Tuning a nanobody against a MoaD/ThiS family protein

The target is a MoaD/ThiS family protein from Solirubrobacterales, or possibly one domain of it. The site of interest is a patch of beta strands bordered by loops and a helix.

Target sequence: MIHVRVRLGVGLARLAPAPVVSLDLPDDATVADALASLGAAQPDLAGPLHSALPVVGGEHAHRGRPLASGDEVALLMPISGGT

Starting nanobody: QVQLQESGGGLVQAGGSLRLSCAASGGTSSIAILAWFRQAPGKAREFAAGIRLSDLYTDYEDSVKGRFTISRDNAKNTMYLQMNSLKPEDTAVYYCAASEIYIVNLRSIEEDLRYWGKGTQVTVSS

Predicted complex (target, then binder):
Amino acid sequence: MIHVRVRLGVGLARLAPAPVVSLDLPDDATVADALASLGAAQPDLAGPLHSALPVVGGEHAHRGRPLASGDEVALLMPISGGT
Amino acid sequence: QVQLQESGGGLVQAGGSLRLSCAASGGTSSIAILAWFRQAPGKAREFAAGIRLSDLYTDYEDSVKGRFTISRDNAKNTMYLQMNSLKPEDTAVYYCAASEIYIVNLRSIEEDLRYWGKGTQVTVSS
Repeated sequence: MIHVRVRLGVGLARLAPAPVVSLDLPDDATVADALASLGAAQPDLAGPLHSALPVVGGEHAHRGRPLASGDEVALLMPISGGT
Repeated sequence: QVQLQESGGGLVQAGGSLRLSCAASGGTSSIAILAWFRQAPGKAREFAAGIRLSDLYTDYEDSVKGRFTISRDNAKNTMYLQMNSLKPEDTAVYYCAASEIYIVNLRSIEEDLRYWGKGTQVTVSS
């Protein structure tokens, strides 16, 4: 298992009990796996997560990007004024 | 800054019971997780019980399941650990811990717990 933190941007943080979520994921997990696990743990996020922009290490991350233990995935909303 | 203070430890005979309390103060509205850890003499500190405050999900270390019960009094910002059927191997310093991070798997992530109490000694004699 790898340990990953997801940091929710302002638009997403309002839908969750905390602005940072800590997840345990399989050793071969990707950004997509982290988002699926997050949506399962926090159902109010499941819809908005389809539009979220993942950032890892300060760079935009494709959802197929592999994760390592200790990684932090920041999630931003690409259209913050649309909700 | 969140501050945590444990109480209720002491000496008890095997088969007995104790209730530990953890009083939280300071900026407690942002706490997502409360947990109990314990450290037996000469051993690493280990998870005993935890509660996630958003959904009141609880989890326990296997050796304490069915004997320990974690609970919370929202009005007093106090968490409790009811310890029944105590055994000599339960002898340890018990620590209250808290985090502002939402932790999905309560058992595995000691490093995500930012706030810690000073501990209370529980000694179980046979």

Positions are counted straight along each chain, with no antibody numbering scheme, and every change is made in the nanobody. All structures here are computed, and each effect on binding is a judgment drawn from a modelled interface, with nothing measured. The starting design is the first incumbent, and it has no reliably predicted position on the target.

The first mutant, I101->L/Y102->V in CDR3, underperforms in silico. It reshapes one greasy side chain and removes an aromatic ring, but neither version docks convincingly, so contacts cannot explain the loss.

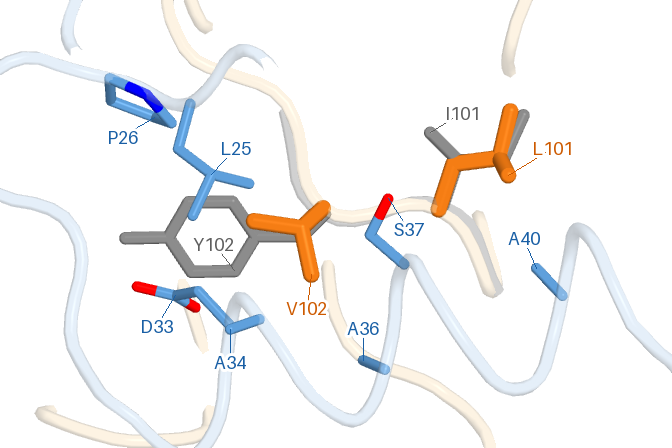
I101->L/Y102->V near target D33, A36 and S37, with the old binder laid onto the new pose, old side chains in gray, new ones in orange and target residues in blue. Throughout, dashed lines are the polar contacts of just the one model drawn; some don't hold up in repeat predictions, and the text doesn't count them.

Y102->N ranks lower. A small polar amide replaces the ring, and the placement remains uncertain.

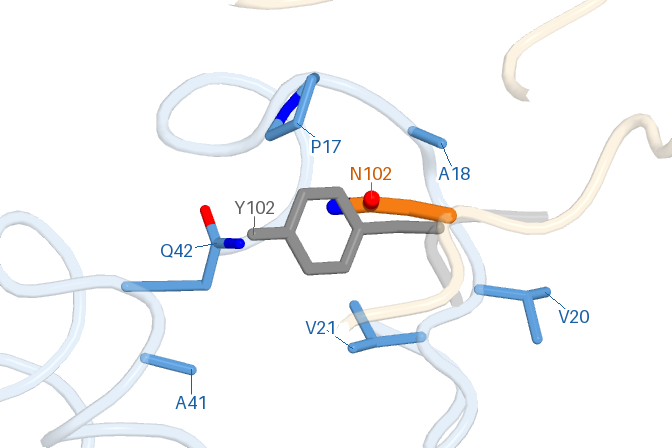
Y102->N near target P17, V20, V21 and Q42.

In CDR2, S54->L is a predicted loss. Trading a hydroxyl for hydrophobic bulk yields no dependable contact.

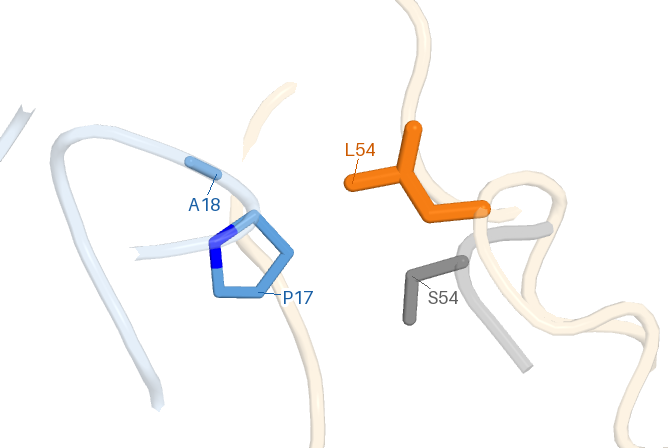
S54->L beside target P17 and A18.

With N105->D in CDR3, the modelled interaction gets weaker. Aspartate keeps the shape of asparagine and adds negative charge, and the complex stays unresolved.

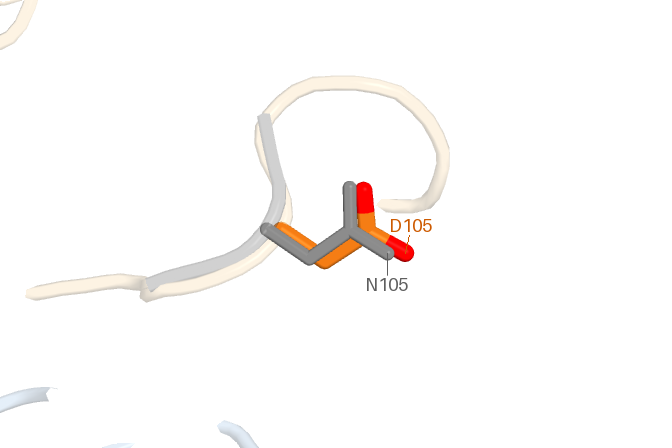
N105->D, with the old binder laid onto the new pose and no target residue close enough to draw.

S54->I/I101->Y ranks lower. Enlarging side chains in both CDR2 and CDR3 still does not settle the nanobody.

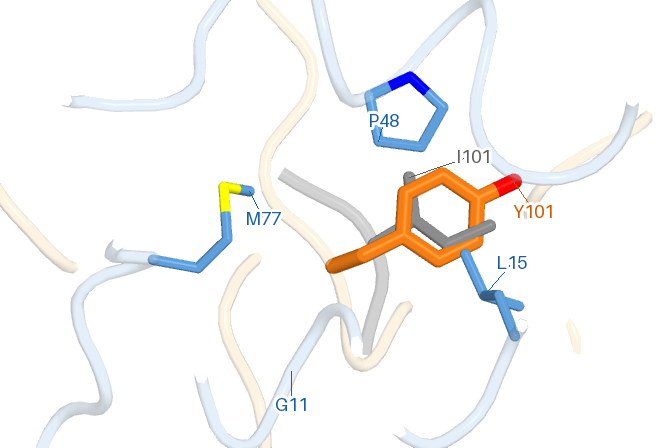
I101->Y near target G11, L15, P48 and M77, with the old binder laid onto the new pose.

Y102->L/I103->T ranks about level with the incumbent. This CDR3 pair swaps the ring for an aliphatic side chain and makes its neighbor more polar, without producing a trustworthy pose.

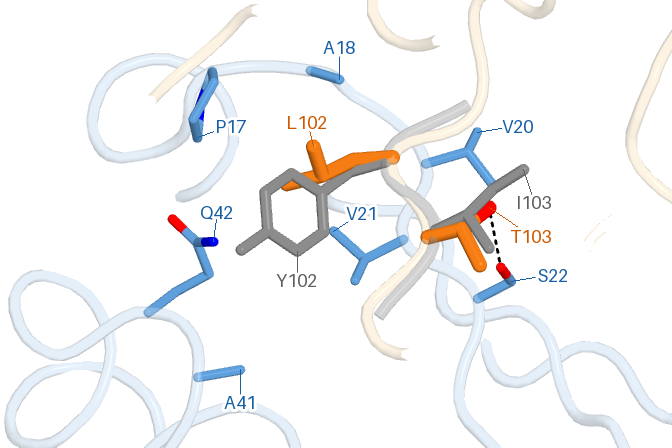
Y102->L/I103->T near target P17, V20, V21 and S22.

Later in CDR3, E111->P underperforms in silico. Proline removes a charge and restricts the backbone, but the docking is still ambiguous.

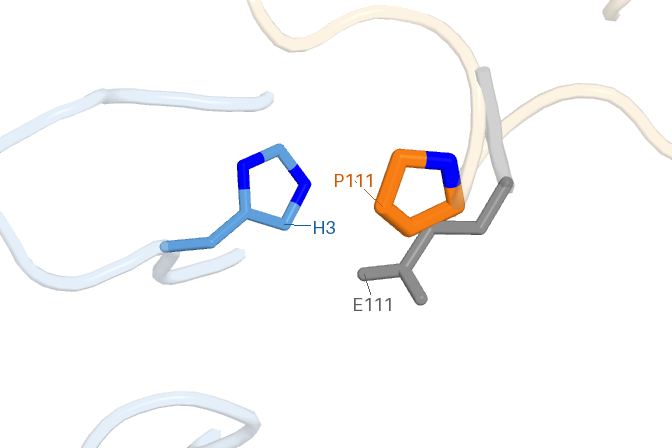
E111->P near target H3.

I103->T/E111->P brings a large predicted gain and becomes the incumbent. There is now a well-defined complex. Binder T103 hydrogen bonds to target S22, while P111 rests against target H3 and hydrogen bonds through its backbone to target R5. Binder Y102 pairs its backbone with target V20 and S22, as neighboring strands do in a sheet.

Threonine keeps the branched, strand-friendly shape of isoleucine while being smaller and more polar, and proline may brace the loop. Proline alone lost ground and threonine was never tried alone, so the credit stays with the pair.

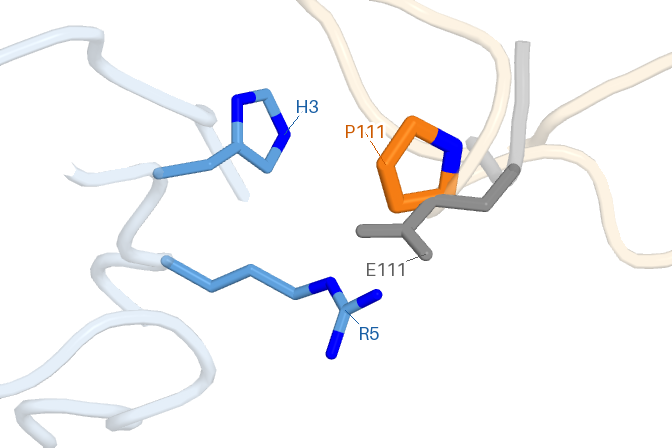
E111->P beside target H3 and R5.

Y102->L/T103->L ranks far lower. In the incumbent, Y102 lies against target P17 and V21 and hydrogen bonds to Q42, while T103 bonds to S22. The mutant removes both hydroxyls and loses the defined pose, though this pair alone cannot show which change is responsible.

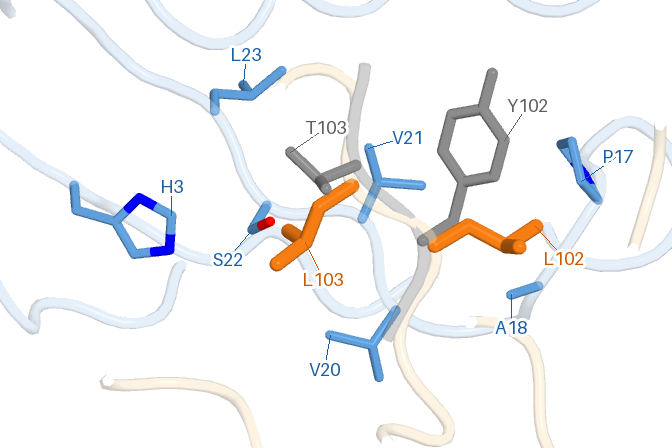
Y102->L/T103->L near target P17, V21 and S22, with the mutant laid onto the earlier pose.

E100->L in CDR3 causes a large predicted loss. The glutamate only grazes target A18 and V20, yet with leucine the docking becomes unreliable. Such light contact does not explain the drop, which may reflect a role in shaping the loop.

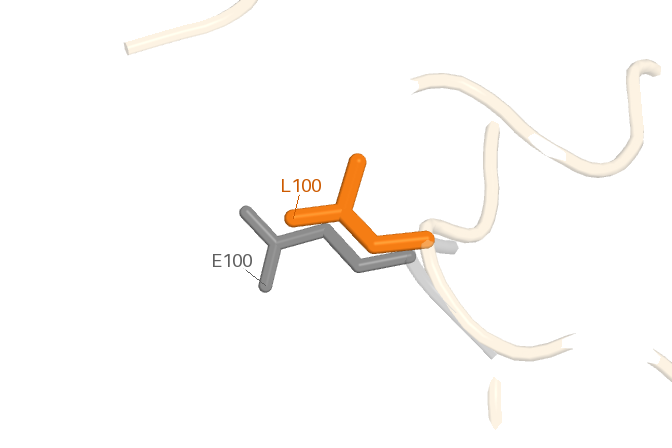
E100->L, with no target residue close enough to draw.

I109->A, also in CDR3, outperforms in silico and is carried forward. Neither side chain keeps steady contact with the target, but the interface shifts elsewhere. Binder V104 gains a backbone hydrogen bond with target S22 and settles against L23, while binder I101 gives up its packing against V21 and S22. Less bulk at 109 may let the loop pair further along the target strand.

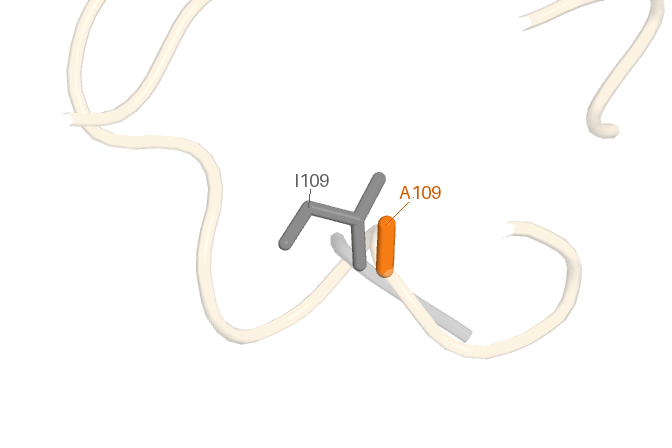
I109->A, with no target residue within drawing range.

Near the end of CDR3, L113->M makes the modelled interaction stronger and joins the incumbent. Methionine is a more flexible hydrophobic residue, but neither side chain consistently reaches the target, so contacts leave the gain unexplained.

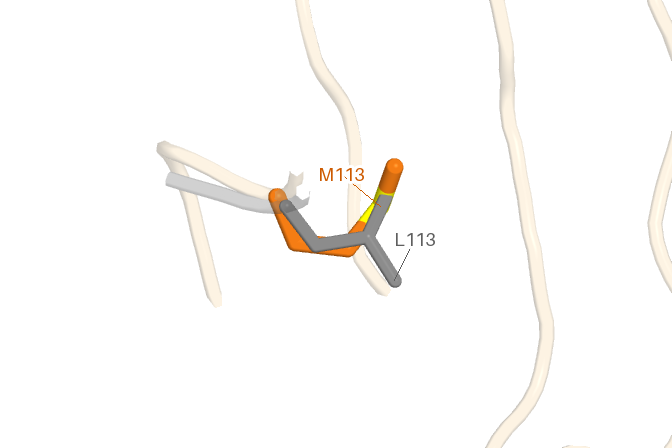
L113->M, with no target residue near enough to show.

I101->D/T103->L underperforms badly in silico. Binder I101 had been nestled against target R5 and V20, with T103 bonded to S22, and now no reliable pose remains. Aspartate could in principle pair with arginine, but it offers little greasy surface for valine. Leucine at 103 also appears in an earlier large loss, so either change could be at fault.

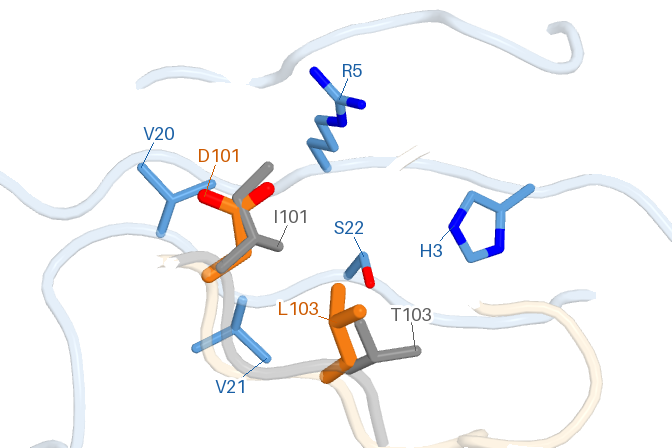
I101->D/T103->L near target R5, V20 and S22, with the mutant laid onto the earlier pose.

S108->T in CDR3 ranks lower. Threonine keeps serine's hydrogen bond to target D24 and also presses against that residue. The extra methyl may crowd a polar spot, a reminder that more contact need not mean a better fit.

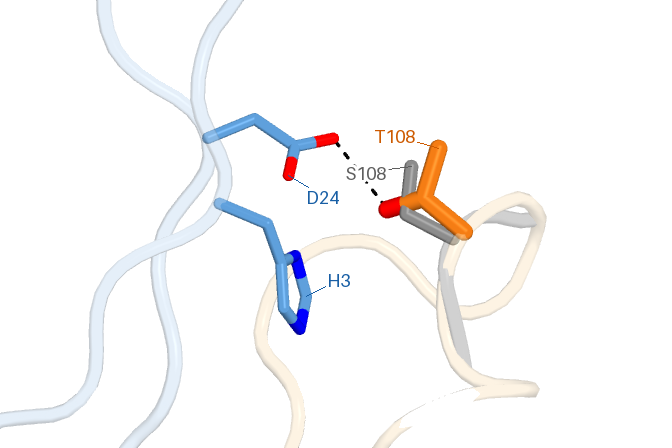
S108->T near target H3 and D24.

With I101->M/D112->P in CDR3, the modelled interaction gets much weaker. Binder D112 had been lying against target H3, hydrogen bonding to H3 and S22, and forming a salt bridge with R5. Proline cannot supply that polar chemistry, a plausible reason the complex loses definition. Methionine also alters the side chain facing target R5 and V20, so the blame cannot be separated.

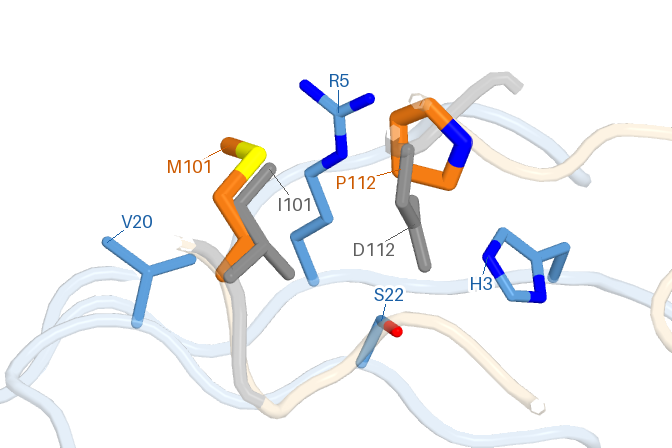
I101->M/D112->P near target H3, R5, V20 and S22, with the mutant laid onto the earlier pose.

A32->K/D112->Y is a large predicted loss. A32, in CDR1, only brushes target A18, whereas D112 holds the polar network around H3, R5 and S22. The mutant has no dependable placement. Removing the acid is the likelier cause, although the new lysine may contribute.

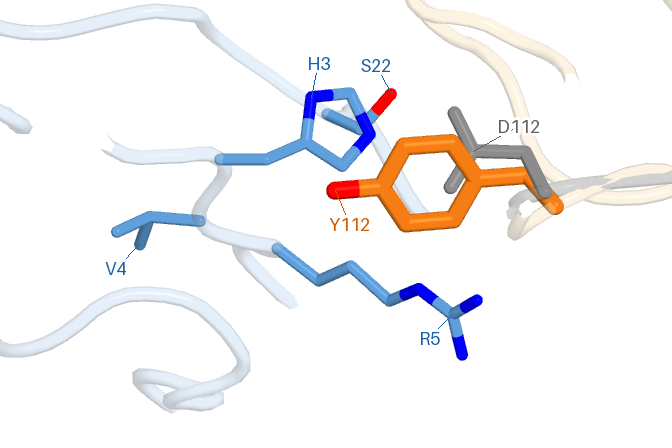
D112->Y near target H3, R5 and S22, with the mutant laid onto the earlier pose.

Y102->L/R114->Q in CDR3 ranks higher and becomes the incumbent. Leucine keeps tyrosine's packing against target P17 and V21 and its backbone pairing with V20 and S22. The hydrogen bond to Q42 disappears, as does the one from binder T103 to S22, so neither seems essential. Position 114 has no steady target contact before or after, and the gain cannot be assigned to either change alone.

Since leucine is tolerated at 102, suspicion for the earlier Y102->L/T103->L loss shifts toward 103. Size or shape may matter more there than the hydrogen bond.

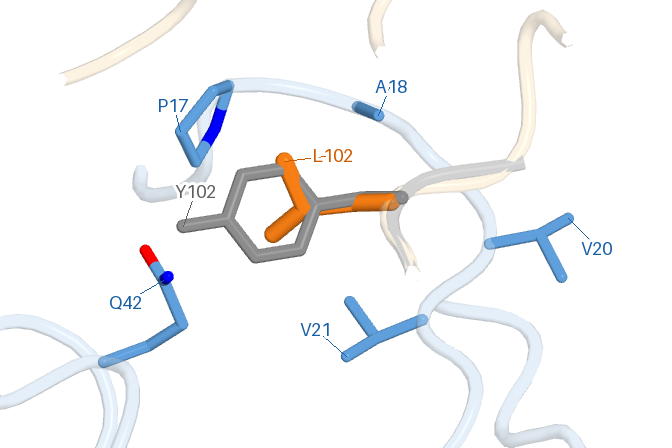
Y102->L near target P17, V20, V21 and Q42.

I101->L/V104->A in CDR3 ranks far lower. Before the changes, I101 meets target R5 and V20, while V104 sits against L23 and A41 and pairs its backbone with S22. Afterward the pose is uncertain. Both changes remove branching next to the backbone, which favors strands, and alanine offers less hydrophobic surface. Either could undermine the pairing.

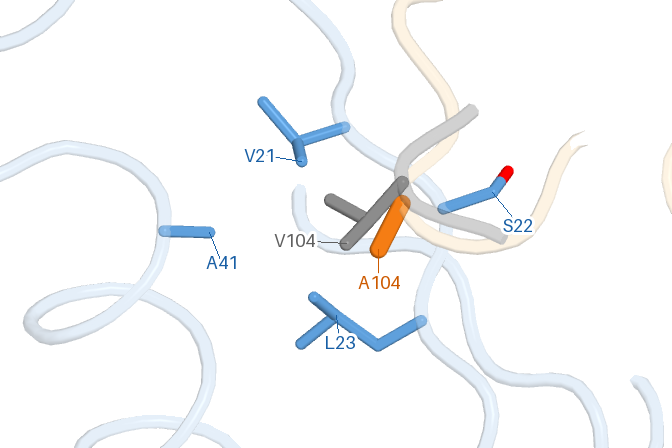
V104->A near target S22, L23 and A41, with the mutant laid onto the earlier pose.

In CDR1, A32->D underperforms in silico. The faint contact with target A18 goes, and aspartate finds no steady partner. A charge may be unwelcome beside that nonpolar residue, though the evidence is thin.

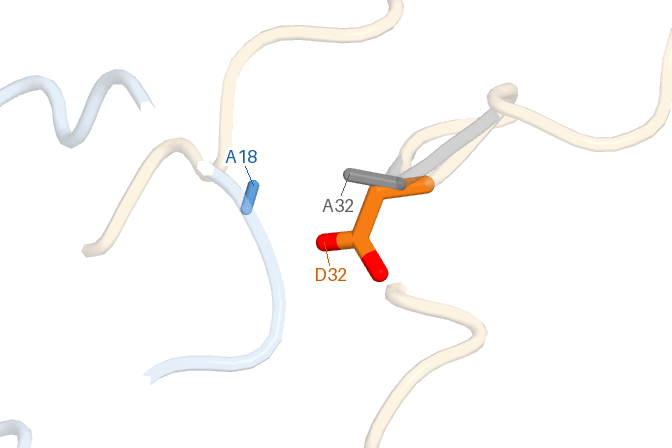
A32->D near target A18.

The best design overall carries Y102->L/I103->T/I109->A/E111->P/L113->M/R114->Q. It ranks far higher than the start and has a confidently predicted interface.

Final nanobody: QVQLQESGGGLVQAGGSLRLSCAASGGTSSIAILAWFRQAPGKAREFAAGIRLSDLYTDYEDSVKGRFTISRDNAKNTMYLQMNSLKPEDTAVYYCAASEILTVNLRSAEPDMQYWGKGTQVTVSS

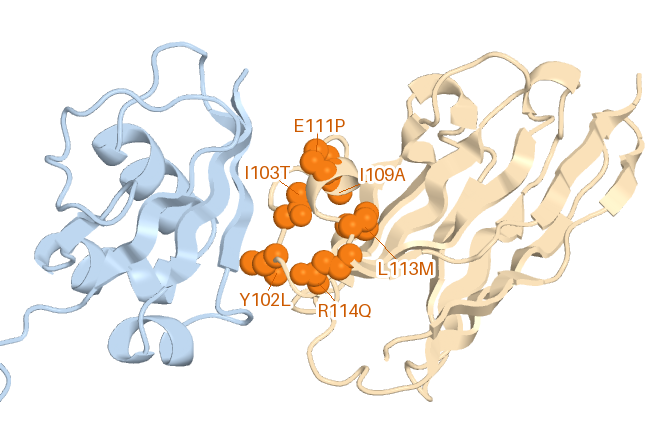
The whole final complex, with the target in pale blue, the binder in pale orange and side chains that differ from the start as orange spheres.

For this target, the predictions favor a CDR3 that lies alongside the strand from V20 to D24, with binder L102 and V104 pairing through their backbones. Hydrophobic side chains line this stretch: binder I101 against target R5 and V20, L102 against P17 and V21, and V104 against L23 and A41. The compact T103 fits against target S22, and S54 in CDR2 touches target P17.

Beyond that stretch, the favored contacts are polar. Binder N105 and S108 hydrogen bond to target D24, and the P111 backbone bonds to R5. The acidic D112 reaches target H3, R5 and S22. Away from the target, alanine at 109 and methionine at 113 are preferred.

The predictions argue against leucine at binder position 100, threonine at 108 and aspartate at 32. They also discourage leucine at 103 and replacing I101, V104 or D112, although the evidence for those comes from paired changes.